Designing a minibinder for a Catenulispora sigma-24 subunit

The target is an ECF-subfamily sigma-24 subunit of RNA polymerase from Catenulispora, a kind of protein that helps the polymerase recognize promoters.

Target sequence: MAHDTTERLRGFEEFVATRSQSLMRTAFLLVGTREGAEDLVQSALEKTFPRWSRVRRMDTPEAYVRRIVVNNAHAAWRSAKRLPTVELPGGSDSPALAAASVATAAGDHAEDVTLRDSLLRALDELPHGMRTIVVLRYWEELSVQEVAELRRCSAGTVKSQAARGLARLRELMTAEARSER

Its binding site is mostly helical, combining hydrophobic and aromatic side chains with many charged ones, especially arginines. The binder has 66 residues and two helices.

Starting binder: MSRAEREERRKRRREIEMEMIKAFKKLLKAVERYERGEIDEDELDRAEEDYEAIARRLSEELRAVD

Modelled complex:
Amino acid sequence: MAHDTTERLRGFEEFVATRSQSLMRTAFLLVGTREGAEDLVQSALEKTFPRWSRVRRMDTPEAYVRRIVVNNAHAAWRSAKRLPTVELPGGSDSPALAAASVATAAGDHAEDVTLRDSLLRALDELPHGMRTIVVLRYWEELSVQEVAELRRCSAGTVKSQAARGLARLRELMTAEARSER
Amino acid sequence: MSRAEREERRKRRREIEMEMIKAFKKLLKAVERYERGEIDEDELDRAEEDYEAIARRLSEELRAVD
Repeated sequence: MAHDTTERLRGFEEFVATRSQSLMRTAFLLVGTREGAEDLVQSALEKTFPRWSRVRRMDTPEAYVRRIVVNNAHAAWRSAKRLPTVELPGGSDSPALAAASVATAAGDHAEDVTLRDSLLRALDELPHGMRTIVVLRYWEELSVQEVAELRRCSAGTVKSQAARGLARLRELMTAEARSER
Repeated sequence: MSRAEREERRKRRREIEMEMIKAFKKLLKAVERYERGEIDEDELDRAEEDYEAIARRLSEELRAVD
């Protein structure tokens, strides 16, 4: 028992060390703040550890954990709607903080920072369901059917929400680029 | 792994992420042209397929850096 627990811990720690950056990227695209993304990923990893022996045998353990990240984001959004914390957006969790994080990297091009911030701001304007569908379809590369199953909606809904999401992102990012020229 | 190696991997990771964002913006430009009637649905589908191929390649490169 102790030996099996030690081996499971070691394998899980290696998974976390090698995959946490990817999971954080997905979570950040969903919630837009570093602290929120960290909470989503940590919670997903906590749910995964008791099942790690089974999860490590899957073809794509990272995909399993990423799906928990998505579900956690929606659970958090449902809770926030009932208990809104809208008093002051923009504290330490704002897109400006994400940009400051990038700015500490010193060597990044200013155009690249602006483009990344433009995408994050545009994603923040989408309804949560639409944002999730766009991230899953175009960042996670899930098929329409896979997204439909995960979101428990029809394939038609996934297609229409993805199309609307792309159109809205296009409007937001194009308008911003023109105003900054 | 040395500090220099970690910094180089971090830089490469950011470069790949930025390439994916740029590819996504290119897809959004195709959506704009479709909305204006400049391209048809088949052309938009091809732009989406092109994006998915690029995103798959970049995702594989990102996993290799992680």

All structures and effects here are computed, and none is measured in an experiment. Each design alters the incumbent, the best binder so far, and is compared with it. Changes always refer to binder residues.

1. Would dropping E35→N/Y51→I from the panel mean missing a better predicted binder? Result: No, predicted binding declines sharply. In the starting binder, E35 on helix 1 forms a salt bridge with target R170, while Y51 on helix 2 rests against target Y138 and hydrogen-bonds to its backbone. Asparagine lacks the charge and isoleucine the hydroxyl. The variant has no reliable pose, and either loss could be responsible.

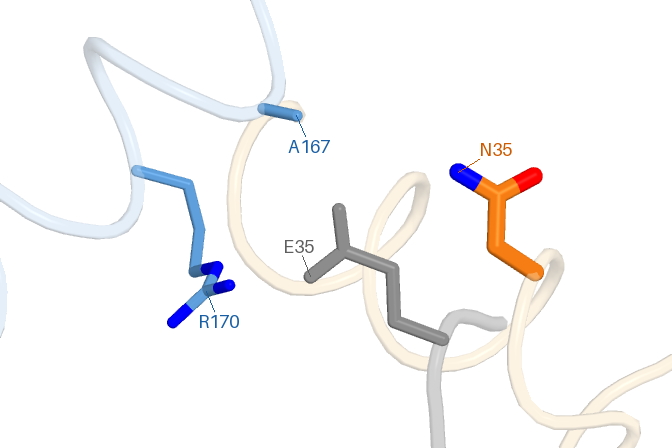
E35→N near target A167 and R170, with the variant laid onto the earlier pose; close-ups show old side chains in gray, new ones in orange and target residues in blue. The close-ups each come from a single predicted structure, whose polar contacts are dashed; the text follows the consensus of the predictions, so the two can differ.

2. What is the computed binding outcome of R14→D? Result: An improvement, making this the new incumbent. The arginine on helix 1 has no consistent partner, and the aspartate only grazes target S101 and R116. These contacts explain little, though swapping positive charge for negative may suit an arginine-rich site.

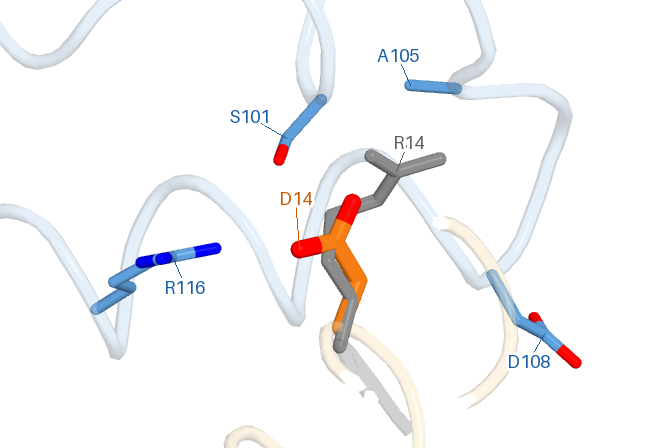
R14→D with target S101, A105, D108 and R116.

3. Is it correct that E17→F/L62→T outperforms the incumbent in predicted binding? Result: Incorrect; it underperforms. Binder E17 has no stable contact in this incumbent, whereas phenylalanine reaches target R25, F28, L29, R116 and W139. On helix 2, however, L62 gives up its packing against target R25, and threonine merely brushes target Q21. Binder D66 also loses its salt bridge to R25. These losses may outweigh the ring's new contacts.

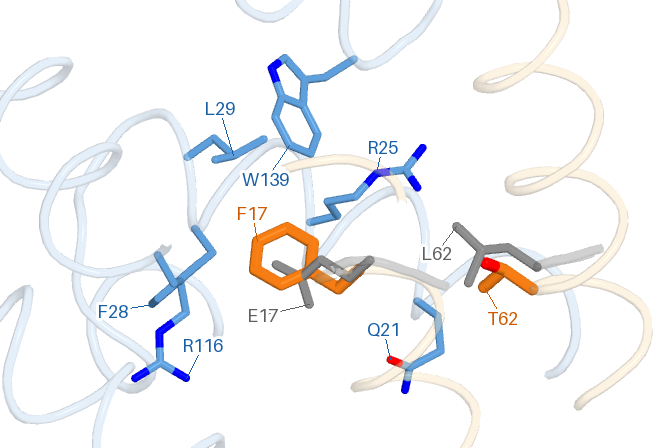
E17→F/L62→T with target Q21, R25, F28, L29, R116 and W139.

4. Is binding modelled as tighter or looser after E48→Y? Result: Much looser. In the incumbent, this helix 2 glutamate only skims target R137 and Y138, yet tyrosine leaves the binder without a dependable pose. There may be too little room for a bulky ring.

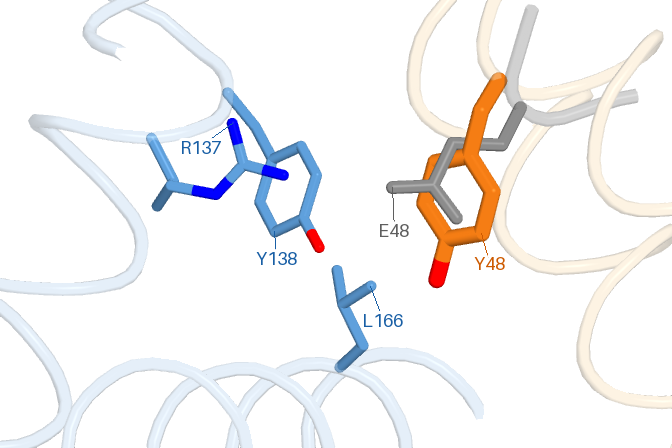
E48→Y with target R137, Y138 and L166.

5. How does K25→Q compare with the incumbent in predicted affinity? Result: It matches closely, and the incumbent stays. Both side chains lie against target L115 from helix 1, suggesting that their hydrocarbon stems matter more than the charge at the tip. Elsewhere, binder R36 comes near the similarly charged target R178.

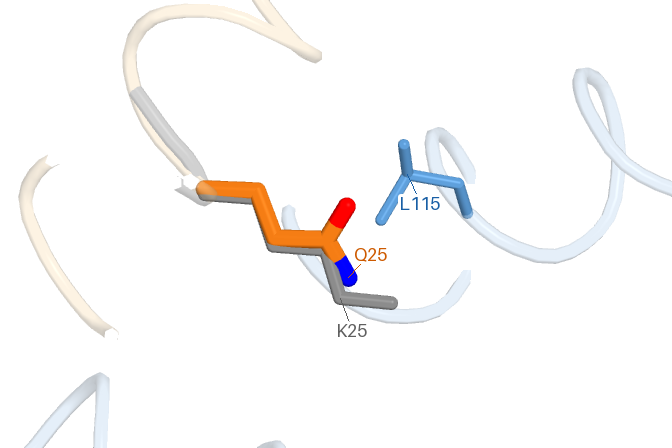
K25→Q with target L115.

6. If M20→N/V31→Y leaves the panel, is a better predicted binder lost? Result: No, expected binding falls steeply. On helix 1, asparagine keeps methionine's contact with target W139. Binder V31 sits against target L166 and A167, but tyrosine retains only L166. Binder S59 gains a hydrogen bond to target R25 as D66 loses its salt bridge there. An oversized tyrosine may shift the binder, although the polar asparagine could also contribute.

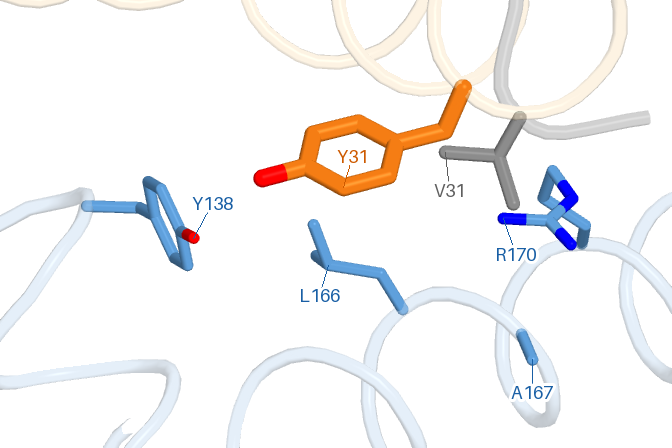
V31→Y with target Y138, L166, A167 and R170.

7. What does E32→A do to predicted binding? Result: It reduces it. Glutamate and alanine both touch target R170 from helix 1, but alanine offers less surface and no charge. The distant salt bridge between binder D66 and target R25 also disappears, so the cause may not be purely local.

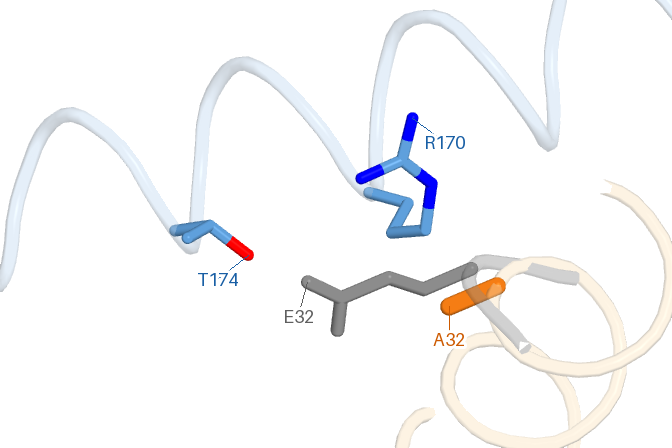
E32→A with target R170 and T174.

8. Is M20→K/D40→S expected to bind better than the incumbent? Result: Yes, and it becomes the incumbent, carrying R14→D along. Lysine preserves methionine's packing on target W139, then adds a hydrogen bond to that residue's backbone and a salt bridge with target E141. Binder R13 now lies near target R25, a like charge. Loop position 40 has no lasting contact before or after, so lysine is the likelier contributor, though it is not tested alone.

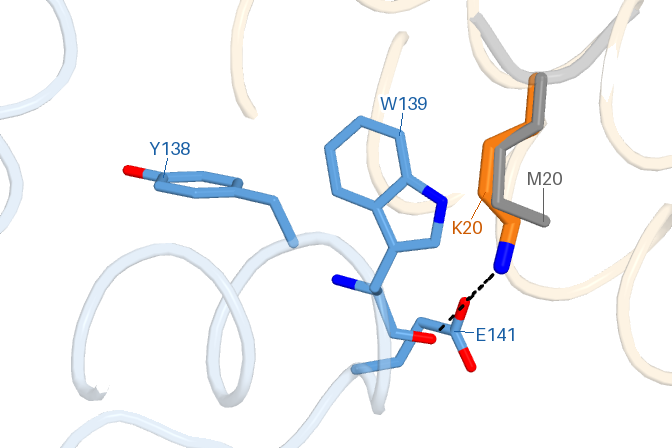
M20→K with target Y138, W139 and E141.

9. Tighter or looser predicted binding after D14→S/E32→R? Result: Neither, really, so the incumbent stands. Position 14 trades a glancing contact with target A105 for equally faint ones with V102 and T104. At position 32, arginine still lies against target R170 despite their like charges. Given alanine's poorer showing, length may count for more than charge here, although the accompanying change clouds the comparison.

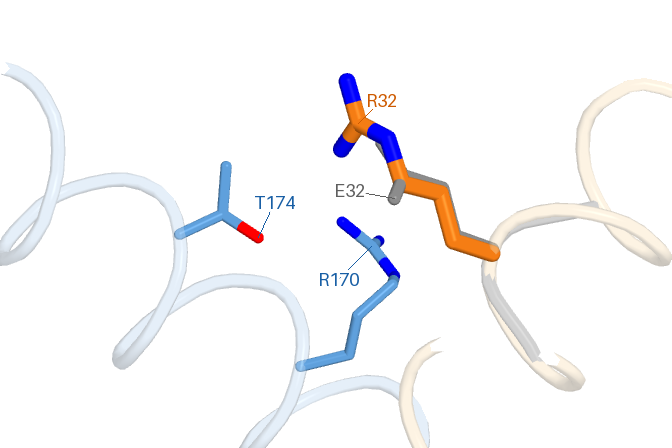
E32→R with target R170 and T174.

10. How does the computed affinity of L27→I/E35→L compare with the incumbent's? Result: It falls far short. On helix 1, L27 nestles against target Y138 and L166, and E35 pairs with target R170. Isoleucine branches closer to the backbone and may fit poorly, while leucine cannot form a salt bridge. No trustworthy pose emerges. Both designs that replace E35 fare badly, but each carries a second change.

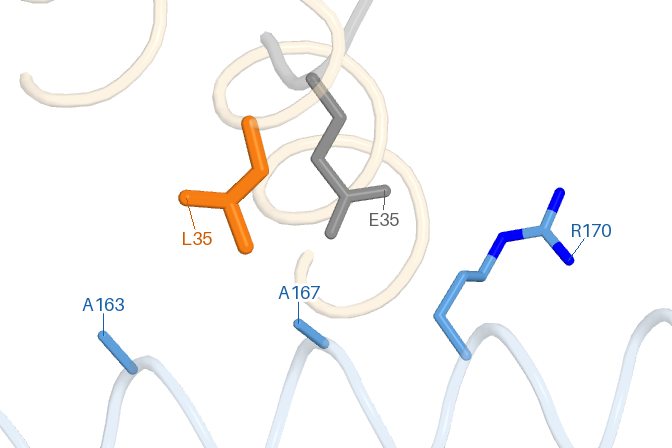
E35→L with target A163, A167 and R170.

11. Would leaving out E15→D/K20→E mean overlooking a better predicted binder? Result: No, modelled binding declines. Position 15 on helix 1 makes no steady contact either way. Glutamate at 20 still touches target W139 and finds a salt bridge with target R25, but it loses the backbone hydrogen bond and faces target E141 with a like charge. Binder D66 also lets go of R25. The charge reversal is the more plausible cause.

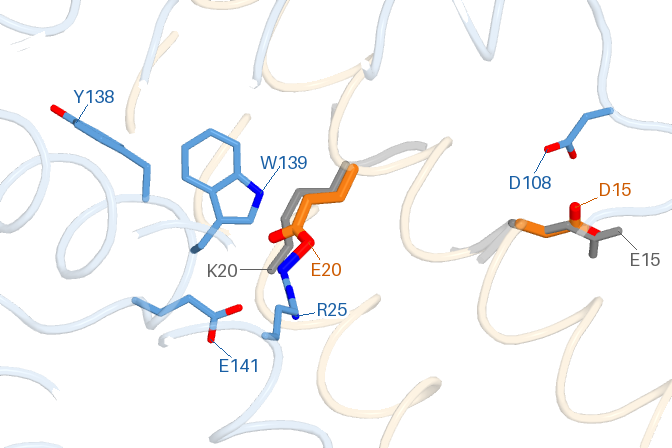
E15→D/K20→E with target R25, D108, Y138, W139 and E141.

12. What is the predicted binding outcome of R13→Q/E17→I? Result: An improvement, and both changes join the incumbent. On helix 1, R13 touches target Q21 but sits near the positive target R25; glutamine removes that likely repulsion and hydrogen-bonds to Q21. Binder E17, salt-bridged to R25 in the outgoing incumbent, gives way to an isoleucine against target V102 and W139, while binder F24 loses touch with W139. Charge relief and hydrophobic packing could both help, and their shares are unknown.

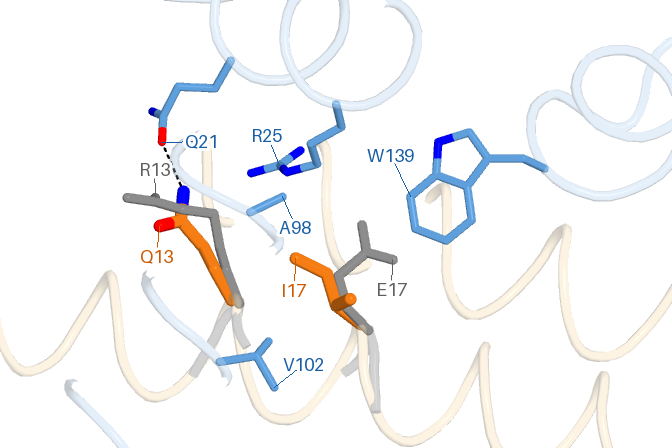
R13→Q/E17→I with target Q21, R25, A98, V102 and W139.

13. Is it correct that D14→N/L28→R beats the incumbent in computed binding? Result: Incorrect; it underperforms by a wide margin. Binder D14 makes only faint contact with target S101 and A105, whereas L28, on the same helix, packs against target L166, L169 and R170. The variant's placement is uncertain. Arginine would bring positive charge into a greasy patch beside R170, making it the stronger suspect.

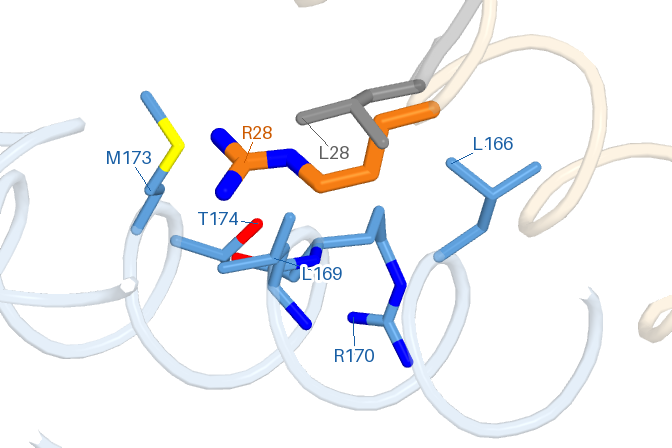
L28→R, laid onto the earlier pose, with target L166, L169, R170, M173 and T174.

14. Is binding expected to be tighter or looser after E48→V? Result: No meaningful shift, and the incumbent remains. Here E48 forms a salt bridge with target R137 and both hydrogen-bonds to and packs against target Y138. Valine keeps none of this, so those contacts appear dispensable. This fits the idea that tyrosine's trouble at this position is bulk.

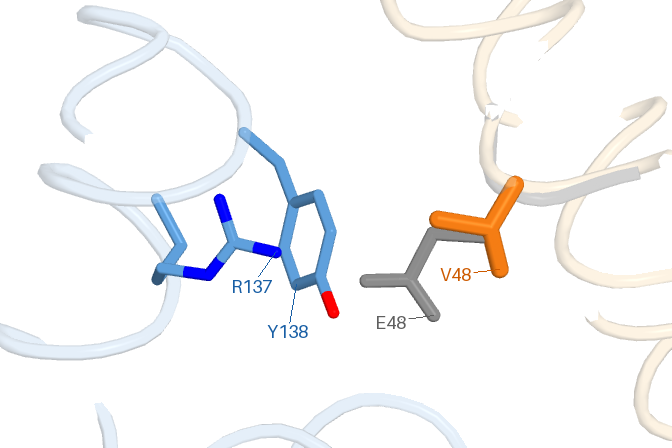
E48→V with target R137 and Y138.

15. How does L28→S compare with the incumbent in modelled affinity? Result: It falls far short. Small, polar serine replaces the leucine that covers target L166, L169 and R170, and no convincing pose remains. This single change shows that position 28 matters, probably as a hydrophobic anchor.

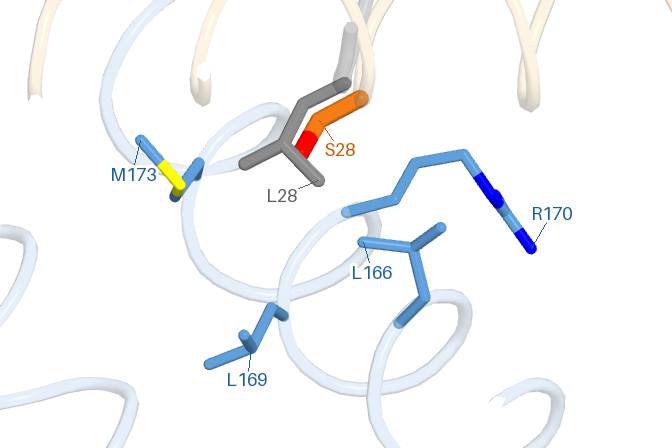
L28→S with target L166, L169, R170 and M173.

16. Would setting aside K11→M/K20→S mean missing a better predicted binder? Result: No, computed binding drops sharply, with no reliable pose. Binder K11 on helix 1 has no regular partner, whereas K20 engages target W139 and E141. Serine is short and uncharged, so losing those interactions is the likelier explanation, though the two changes are not separated.

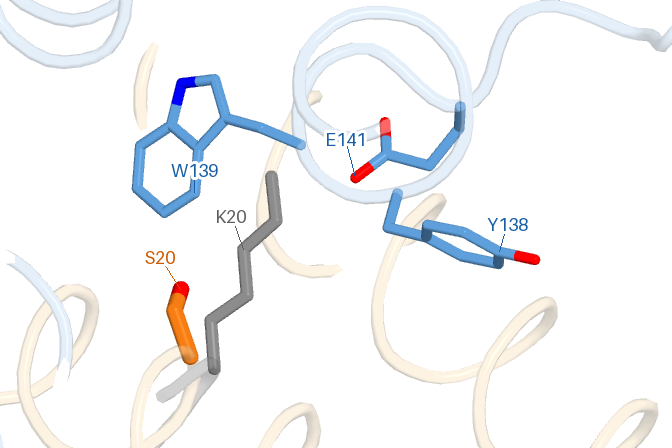
K20→S, laid onto the earlier pose, with target Y138, W139 and E141.

The best binder overall is design 12, carrying R13→Q/R14→D/E17→I/M20→K/D40→S. It is predicted to bind far better than the starting binder, and its interface is modelled with confidence.

Final binder: MSRAEREERRKRQDEIIMEKIKAFKKLLKAVERYERGEISEDELDRAEEDYEAIARRLSEELRAVD

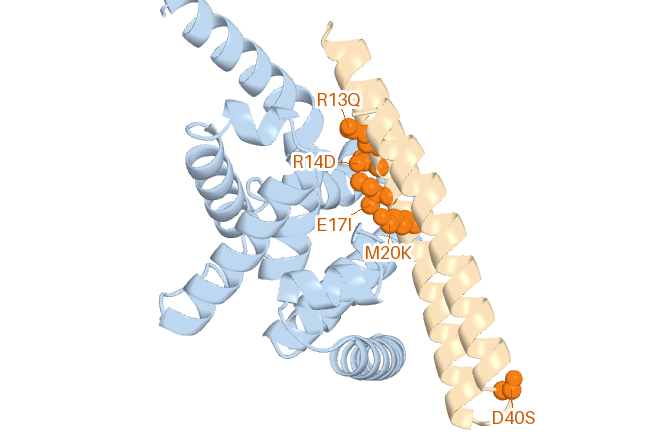
The final complex, with the target in pale blue, the binder in pale orange and side chains that differ from the start as orange spheres.

What does this target want from a binder? The predictions favor a hydrophobic face on helix 1, with I21, F24, L27, L28 and V31 covering target L115, L119, Y138, L166 and L169. The evidence is clearest for leucine at 28; I21 and F24 are never varied. Nearby, the best model has isoleucine at 17 against target V102 and W139, and lysine at 20 reaching across W139 to E141.

Around that core, the predictions favor neutral glutamine at 13, aspartate over arginine at 14 and a long side chain at 32. They also support keeping E35 for target R170, Y51 for target Y138 and L62 for target R25, although these are only changed in pairs. Glutamine at 25 and valine at 48 are tolerated. They argue against small polar or charged residues at 28, tyrosine at 48 and, less certainly, tyrosine at 31 and short or acidic side chains at 20.